# Mutations in a minibinder modelled against a cyanobacterial TIR domain protein

The starting design was a 93-residue minibinder that laid its β-strands against a Toll/interleukin-1 receptor (TIR) domain-containing protein from Synechococcus elongatus. All structures and outcomes here were computed, and none of the binders was made or assayed.

Target sequence: MSYSSLGSIEGSQGNSTRPHWSPARSSVVYTPTEIRALTPIYNSVEKLATLPSLWDVFLCHAWDDRQGAAKKLHDRLEERGLQVWSSKKDVGFGVPLLLSIDEGLANARVGIVLVTPALLHRLPTEGITDKDFSELLARDQIIIIVHETTYEALRNVSPLLASRSGLSTAEDSMSTVAAKIAELFGF

Starting design: SDPDITVHPFRRGGRIRQINLKYRGLKVNVRPEPDASGREQLVFYLVEDHEQTEIGRVPAAEVAAALMSDDPAVKRAAIAELKRVLEAYEASQ

The predicted pose of the binder on its target:
Amino acid sequence: MSYSSLGSIEGSQGNSTRPHWSPARSSVVYTPTEIRALTPIYNSVEKLATLPSLWDVFLCHAWDDRQGAAKKLHDRLEERGLQVWSSKKDVGFGVPLLLSIDEGLANARVGIVLVTPALLHRLPTEGITDKDFSELLARDQIIIIVHETTYEALRNVSPLLASRSGLSTAEDSMSTVAAKIAELFGF
Amino acid sequence: SDPDITVHPFRRGGRIRQINLKYRGLKVNVRPEPDASGREQLVFYLVEDHEQTEIGRVPAAEVAAALMSDDPAVKRAAIAELKRVLEAYEASQ
């Protein structure tokens, strides 16, 4: 609500940052970086819409987050109408992370990697090579969410995964992050 | 709104591709699928753990269009039709 009361504000008409999949009634606001990050994901969701028997979202997270950050995000996603599947396995090693994501995407249209300090502590200290993630990331089905950490910290572990711009709870509440994800599905 | 059911249609290209239902704790995925004669059905799958099991179906033509309606009364009638499938499933348990 711009217009409204601030008589000298003329530049507030620049709300051209709404992606085409976000409905006009939505109060969710996207940055240009977020639109670029989510557009390929939206296209994959549209392409996968004709495939049967898929969950909407697979949520990959550290086991230690299962009663905290991951549960909060899971609940916010379900409140928006998404059908969410979470790994019950302990994600904390390079092979287990890749295996967890591959397993999740076999049955889901979109995979979310919730990157927290707990997840970063469980990843291999040697880092994750580009070839380990290159085929996975080419699917354009993965959304990175950083929570209580930074993309810089993620880059120290996986430069390729960090190169995927995504979402951050430093910028948005979990409810807002869930809303942005749900809008990819029209929810 | 009906406190027993939530309904989220997944739409692409002017068509419903899937409907996410939550009904009294049940998670249900509804998808359009052709029957043997090519007529489109809305097939209801109960979602449990890592499995989805068919629990009912209805002809898609009028229900799908009604769910897309801007008219609240038309939409409510369509939701009631979806709910009837879930009620029949519960009664058979």

The binder's first strand, carrying His8, Phe10 and Arg12, ran along the target's C-terminal residues, Leu184 to Phe187. Binder Asn20 hydrogen-bonded to target Asp56, and binder Lys22 and Lys27 formed salt bridges with target Glu78. Further across, binder Val47 and His50 rested on target Trp55 and Trp85, respectively.

Each mutant was built from the best design so far, the template, and compared with it. Mutated residues belong to the binder, and the residues they contact belong to the target.

1. Phe10 to Arg, Gln18 to Ser and Val47 to Gln were introduced together. Phe10 had lain among target Val45, Ala49, Arg109, Phe185 and Phe187, Gln18 had hydrogen-bonded to Asp56 and Arg109, and Val47 had touched Trp55. The mutant outperformed the starting design in silico and became the template. The binder settled differently, with Arg10 pairing with Glu46 and bonding to the Phe185 backbone, while Gln47 reached the Ser53 backbone. Binder Arg11 also gained a main-chain bond to Gly186. These polar links plausibly outweighed the losses, which included the bonds at position 18.

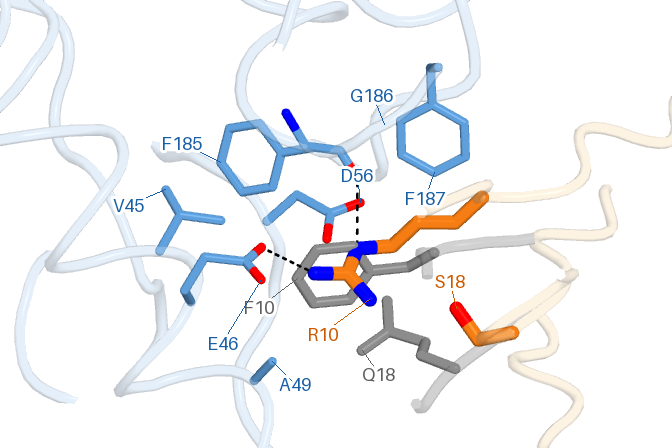
Phe10 to Arg and Gln18 to Ser near target Glu46, Asp56 and Phe185, with old side chains gray, new ones orange and target residues blue. In every panel, a dashed line is a polar contact in that particular model; the discussion ignores those that don't recur across predictions.

2. The next mutations were Arg31 to Ile, Asp49 to Ile and Gln52 to Met. Arg31 had touched target Pro52, loop residue Asp49 had contacted Trp55 and Lys88, and Gln52 had bonded to the Pro52 backbone. This mutant underperformed the template. Ile49 leaned on Trp85, but Met52 could not keep the hydrogen bond, and binder Gln47 lost its own. Nonpolar contact seemed a poor substitute along this stretch of target backbone.

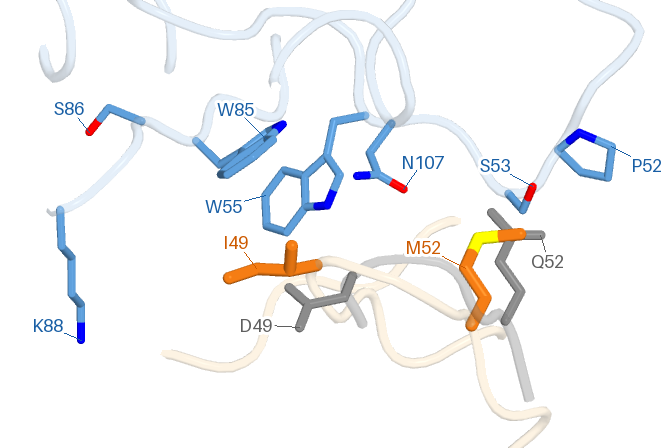
Asp49 to Ile and Gln52 to Met near target Pro52, Trp55 and Trp85.

3. Arg17 to Leu and Leu21 to Met altered the second strand, where Arg17 had no lasting partner and Leu21 only grazed target Gln83. In silico, the mutant performed on a par with the template, which was retained. Contacts were unchanged, consistent with both positions being peripheral.

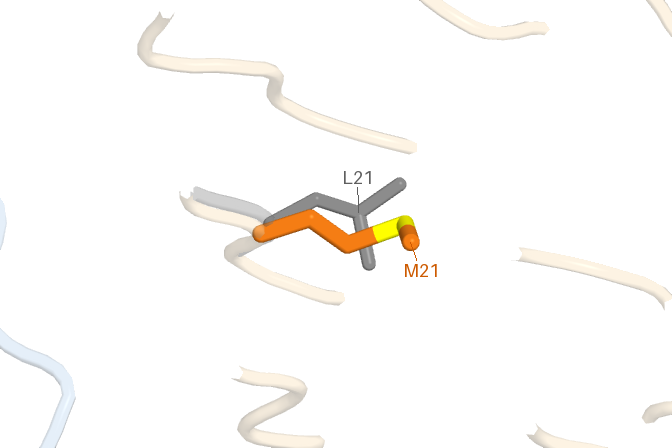
Leu21 to Met, with no target residue near enough to show.

4. Leu21 to Met was combined with Asp49 to Glu and Tyr89 to Trp. Leu21 had skimmed target Gln83, Asp49 had met Trp55 and Lys88, and Tyr89, in the second helix, had stayed off the interface. The combination outperformed the template, and all three mutations were carried forward. Glu49 kept the same partners and Trp89 found none, so the contacts did not explain the gain.

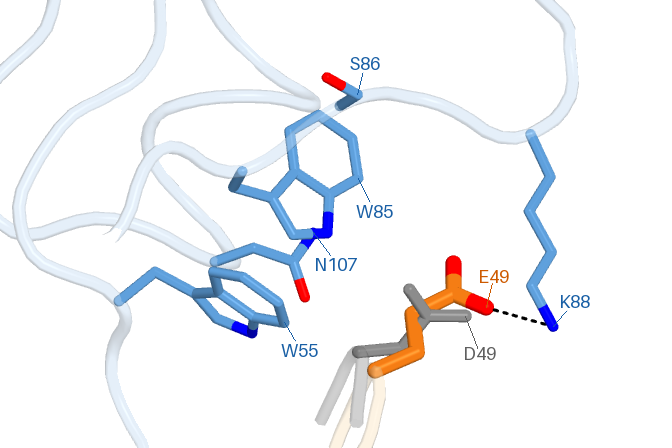
Asp49 to Glu beside target Trp55, Trp85 and Lys88.

5. This mutant carried Arg12 to Leu, Gln47 to Asn and Glu49 to Phe. Arg12 had formed a salt bridge with target Glu46, bonded to the Leu184 backbone and lain against Tyr42 and Phe185. Gln47 had bonded to Ser53, and Glu49 to Trp55. It underperformed by a wide margin. Asn47 bonded to Leu54 and Gln83 instead, and Phe49 moved onto Trp85. Leu12 disengaged and the neighbouring Arg11–Gly186 bond disappeared, suggesting a loosened first strand.

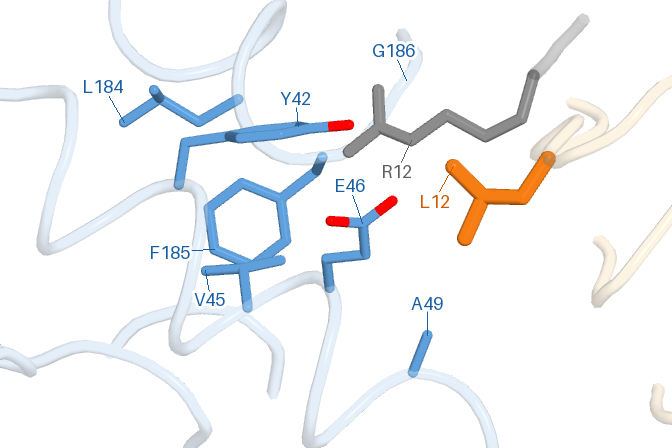
Arg12 to Leu near target Tyr42, Glu46 and Leu184.

6. Arg10 to Trp was paired with His50 to Asn. Arg10 had stretched along target Phe185, Gly186 and Phe187, and His50 had bonded to Asn107. The computed result was severe underperformance. Asn50 preserved its bond and Trp10 filled the site once held by phenylalanine, but binder Arg11 lost Gly186 and Arg12 left Tyr42 and Phe185. The bulky ring may have displaced its neighbours.

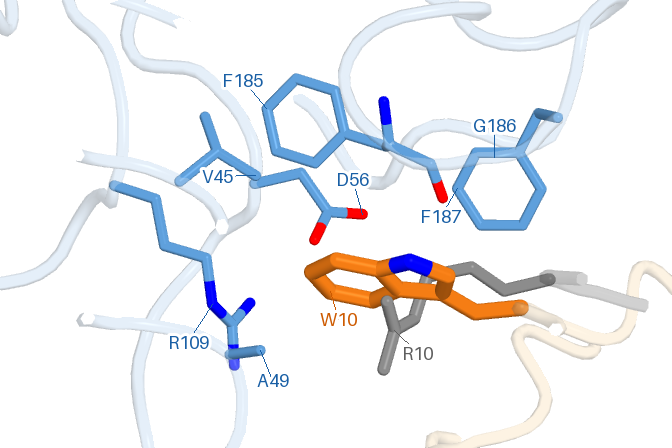
Arg10 to Trp among target Val45, Arg109, Phe185 and Phe187.

7. Arg11 to Leu and Arg12 to Glu replaced the residues bonded to target Gly186 and Glu46, respectively. The pair underperformed in silico. Leu11 made no stable contact, and Glu12 put a negative charge beside Glu46, a likely repulsion. Binder Arg10 took over the salt bridge, perhaps limiting the damage.

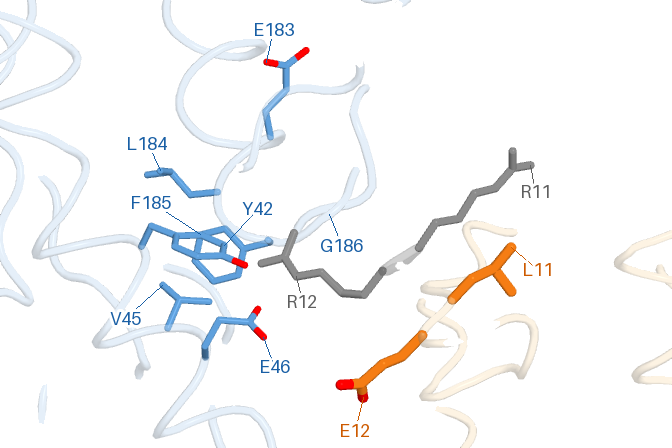
Arg11 to Leu and Arg12 to Glu near target Glu46 and Gly186.

8. Arg12 to Glu was next combined with Gln47 to Ala, changing the partners of target Glu46 and of the Ser53 backbone. This mutant heavily underperformed the template. The binder moved, Glu12 lost touch with the target, and Ala47 kept only Trp55. Removing polar anchors at separate sites probably let the sheet slip.

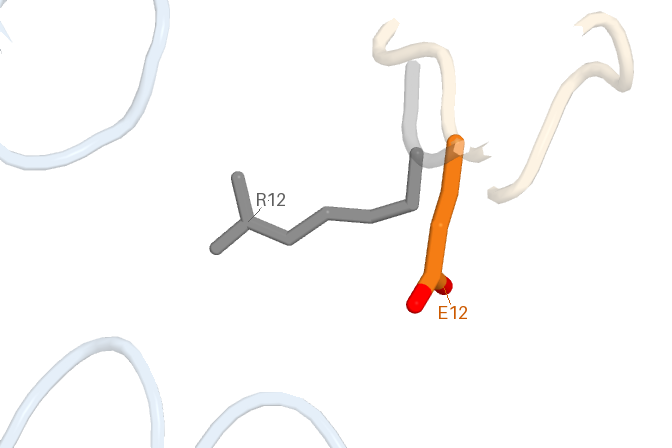
Arg12 to Glu, with the old binder overlaid on the new pose and no target residue within drawing range.

9. Arg11 to Tyr, Arg12 to His and Val28 to Ala came together. The arginines had held target Gly186 and the patch around Glu46, while Val28 had bonded to Gln83 through its backbone. Again the mutant underperformed greatly. Ala28 kept that bond, but Tyr11 merely brushed Gly186 and His12 retained only a hydrogen bond to Glu46. Histidine appeared too short to cover the rest of the patch.

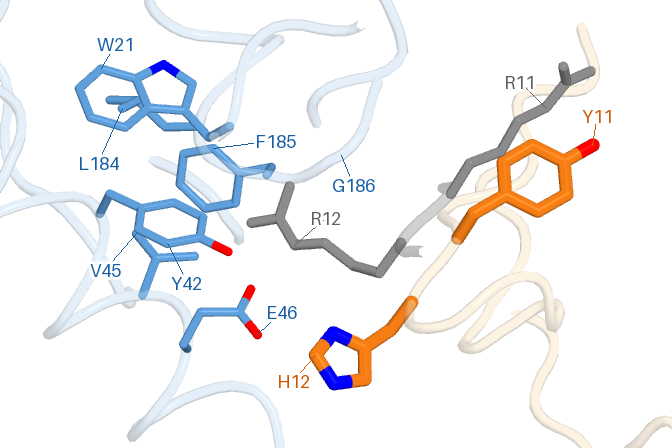
Arg11 to Tyr and Arg12 to His near target Glu46, Phe185 and Gly186.

10. His8 to Tyr was introduced with Gln47 to Lys. His8 had rested against target Arg80, Gly81 and Phe187, and Gln47 against Ser53 and Trp55. The mutant outperformed the template in silico and replaced it. Both new residues kept those contacts, with Tyr8 extending to Glu79 and Lys47 to Gln83, and binder Glu49 gained a bond to Ser87. Greater reach was a plausible explanation, although neither mutation was tried alone.

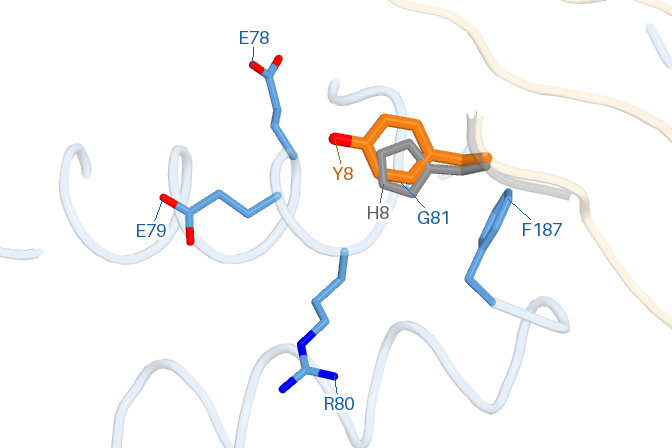
His8 to Tyr beside target Glu79, Arg80, Gly81 and Phe187.

11. The mutations here were Tyr8 to His, Arg10 to Tyr and Lys47 to Val. Tyr8 had covered target Glu79 to Gly81, Arg10 now paired with Asp56 and bonded to Phe185, and Lys47 had spanned Ser53, Trp55 and Gln83. Underperformance was pronounced. His8 covered less surface, Tyr10 made no polar link, and Val47 touched only Trp55. As with tryptophan, a ring at position 10 coincided with loss of the Arg11–Gly186 bond, hinting that it fitted this strand poorly.

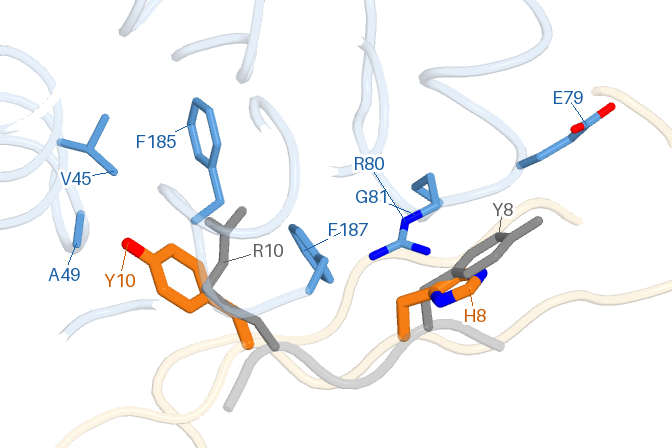
Arg10 to Tyr and Tyr8 to His near target Arg80, Phe185 and Phe187.

12. Lys47 to Ala was accompanied by Ala73 to Arg and Ile79 to Leu in the second helix. Only Lys47 had engaged the target, at Ser53, Trp55 and Gln83. The mutant strongly underperformed in silico. Ala47 lost Ser53 and Gln83, and binder Tyr8 lost target Glu79. The shortened side chain was the likeliest cause, though the helix mutations could have affected the fold.

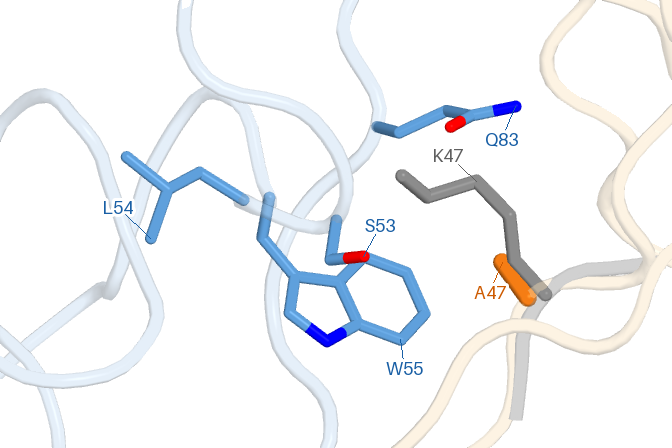
Lys47 to Ala near target Ser53, Trp55 and Gln83.

13. Tyr8 to Asn and Pro9 to Ala changed adjacent first-strand residues. Tyr8 had contacted target Glu79 to Gly81 and Phe187, whereas Pro9 had only skirted the C-terminus. Relative to the template, they underperformed badly. Asn8 no longer reached Glu79 or Arg80, suggesting that the ring's coverage mattered, although removing proline may also have made the strand more flexible.

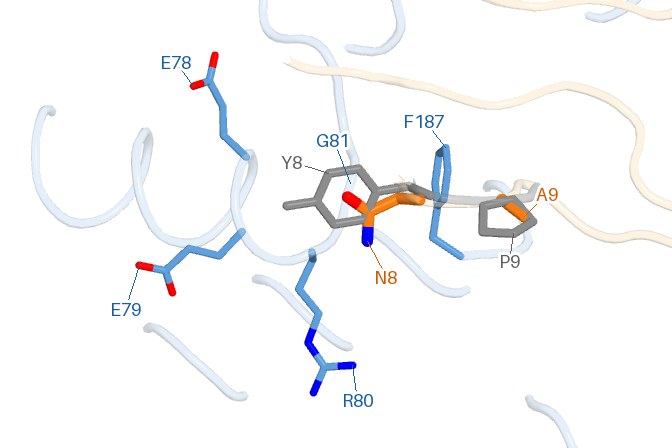
Tyr8 to Asn and Pro9 to Ala near target Glu79, Arg80 and Phe187.

14. Val28 to Tyr, Arg31 to Phe and Lys47 to Asn replaced residues hydrogen-bonded to target Gln83, Pro52 and Ser53, respectively. The mutant underperformed by a large amount. Tyr28 kept its main-chain bond, Phe31 made only nonpolar contacts, and Asn47 switched to Leu54 and Gln83, leaving Trp55. Binder Glu49 also lost bonds to Trp85 and Ser87. Asparagine's shorter reach may have drawn this region out of position.

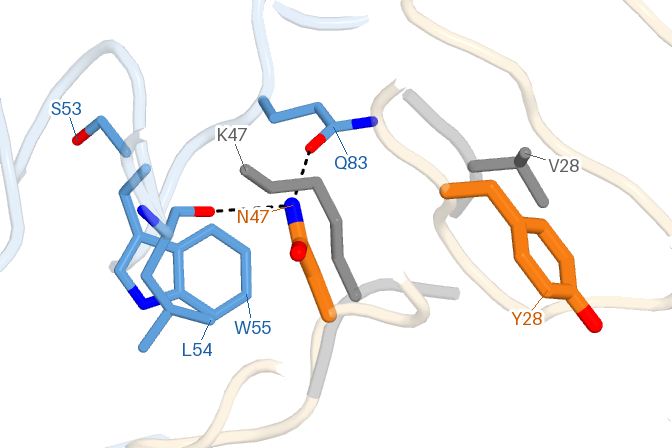
Lys47 to Asn and Val28 to Tyr near target Ser53, Leu54, Trp55 and Gln83.

15. Arg10 to Lys, Arg31 to Glu and Lys47 to Glu altered the basic residues bonded to the target backbone at Phe185, Pro52 and Ser53. In silico the mutant underperformed drastically. No reliable placement emerged, so its contacts could not be read. Glutamate cannot ordinarily donate hydrogen bonds to backbone carbonyls, which may have contributed.

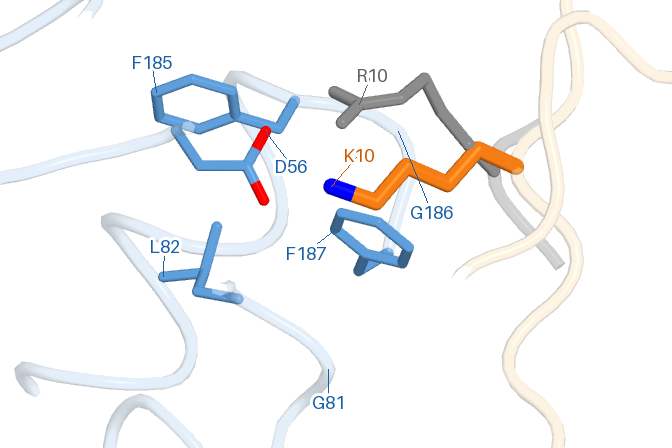
Arg10 to Lys near target Asp56 and Phe185, with the mutant overlaid on the template's pose.

16. Pro9 to Leu, Arg12 to Leu and Asn29 to Ser were made together. Arg12 had spanned target Tyr42, Glu46, Leu184 and Phe185, while the other two made only glancing contacts. A large underperformance followed. Leu9 and Ser29 remained marginal, Leu12 again found no partner, and the Arg11–Gly186 bond broke. Position 12 was the most probable source.

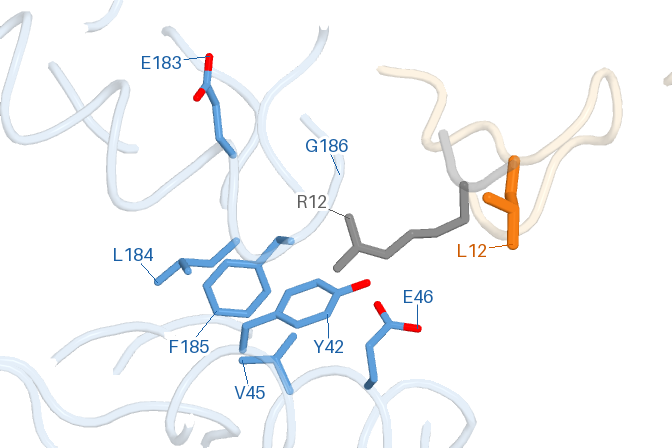
Arg12 to Leu beside target Glu46, Leu184 and Phe185.

17. This mutant combined Arg12 to Lys, Glu49 to Asp and Gln52 to His. Arg12 had held the Glu46 patch, Glu49 had engaged target Trp85, Ser87 and Lys88, and Gln52 had bonded to Ser53. It underperformed the template substantially. Lys12 kept the salt bridge but lost Tyr42, Leu184 and Phe185, Asp49 gave up Ser87 and Lys88, and His52 bonded to Pro52 instead. Preserving charge apparently did not make up for changes in shape and length.

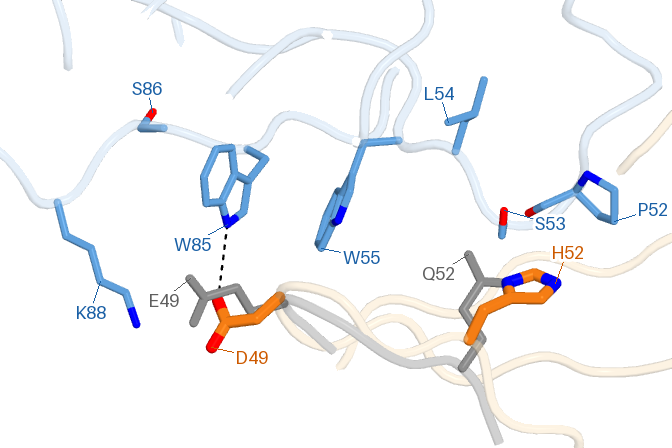
Glu49 to Asp and Gln52 to His near target Ser53, Trp85 and Lys88.

18. Arg10 to Pro came with Arg31 to Lys and Glu48 to Asn. Arg10 had linked target Asp56 and the C-terminus, Arg31 had bonded to Pro52, and Glu48 had lightly touched Trp55. The mutant underperformed sharply in silico. The binder was repositioned, Pro10 left the interface, Lys31 lost Pro52, and binder Tyr8 lost Arg80, Gly81 and Phe187. Proline, which lacks a backbone NH, may have distorted the strand.

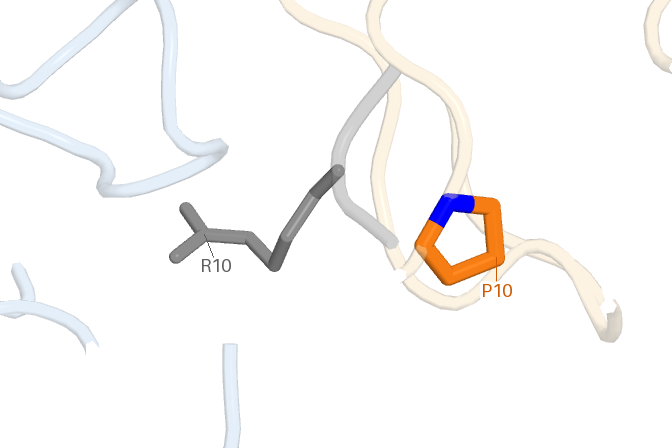
Arg10 to Pro, with the old binder overlaid on the new pose and no target residue close enough to draw.

The best design overall was mutant 10, which far outperformed the start in silico and had a confidently predicted interface. It carried His8 to Tyr, Phe10 to Arg, Gln18 to Ser, Leu21 to Met, Val47 to Lys, Asp49 to Glu and Tyr89 to Trp.

Final design: SDPDITVYPRRRGGRIRSINMKYRGLKVNVRPEPDASGREQLVFYLKEEHEQTEIGRVPAAEVAAALMSDDPAVKRAAIAELKRVLEAWEASQ

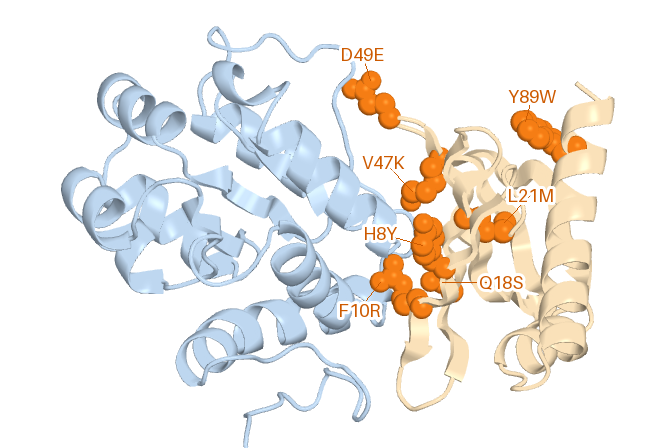
The final complex, with the target pale blue, the binder pale orange and side chains that differ from the start shown as orange spheres.

Because mutations came in groups, the preferences at individual positions remained inferences. On the first strand, the predictions favored tyrosine at 8 over the target's Glu79–Gly81 turn, arginine at 10 beside Asp56 and Phe185, a main-chain bond from 11 to Gly186, and arginine at 12 for both Glu46 and the Leu184 backbone. Across the sheet, they favored a long hydrogen-bond donor at 47, best lysine, to cross target Trp55 and reach Ser53. The best design also kept Arg31 and Gln52 on the target's Pro52–Ser53 backbone, Glu49 at its Trp85–Lys88 loop, Asn20 at Asp56, and Lys22 and Lys27 at Glu78. The predictions disfavored rings or proline at 10, every replacement tried at 12, short or acidic residues at 47, and exchanging backbone hydrogen bonds for nonpolar contact alone.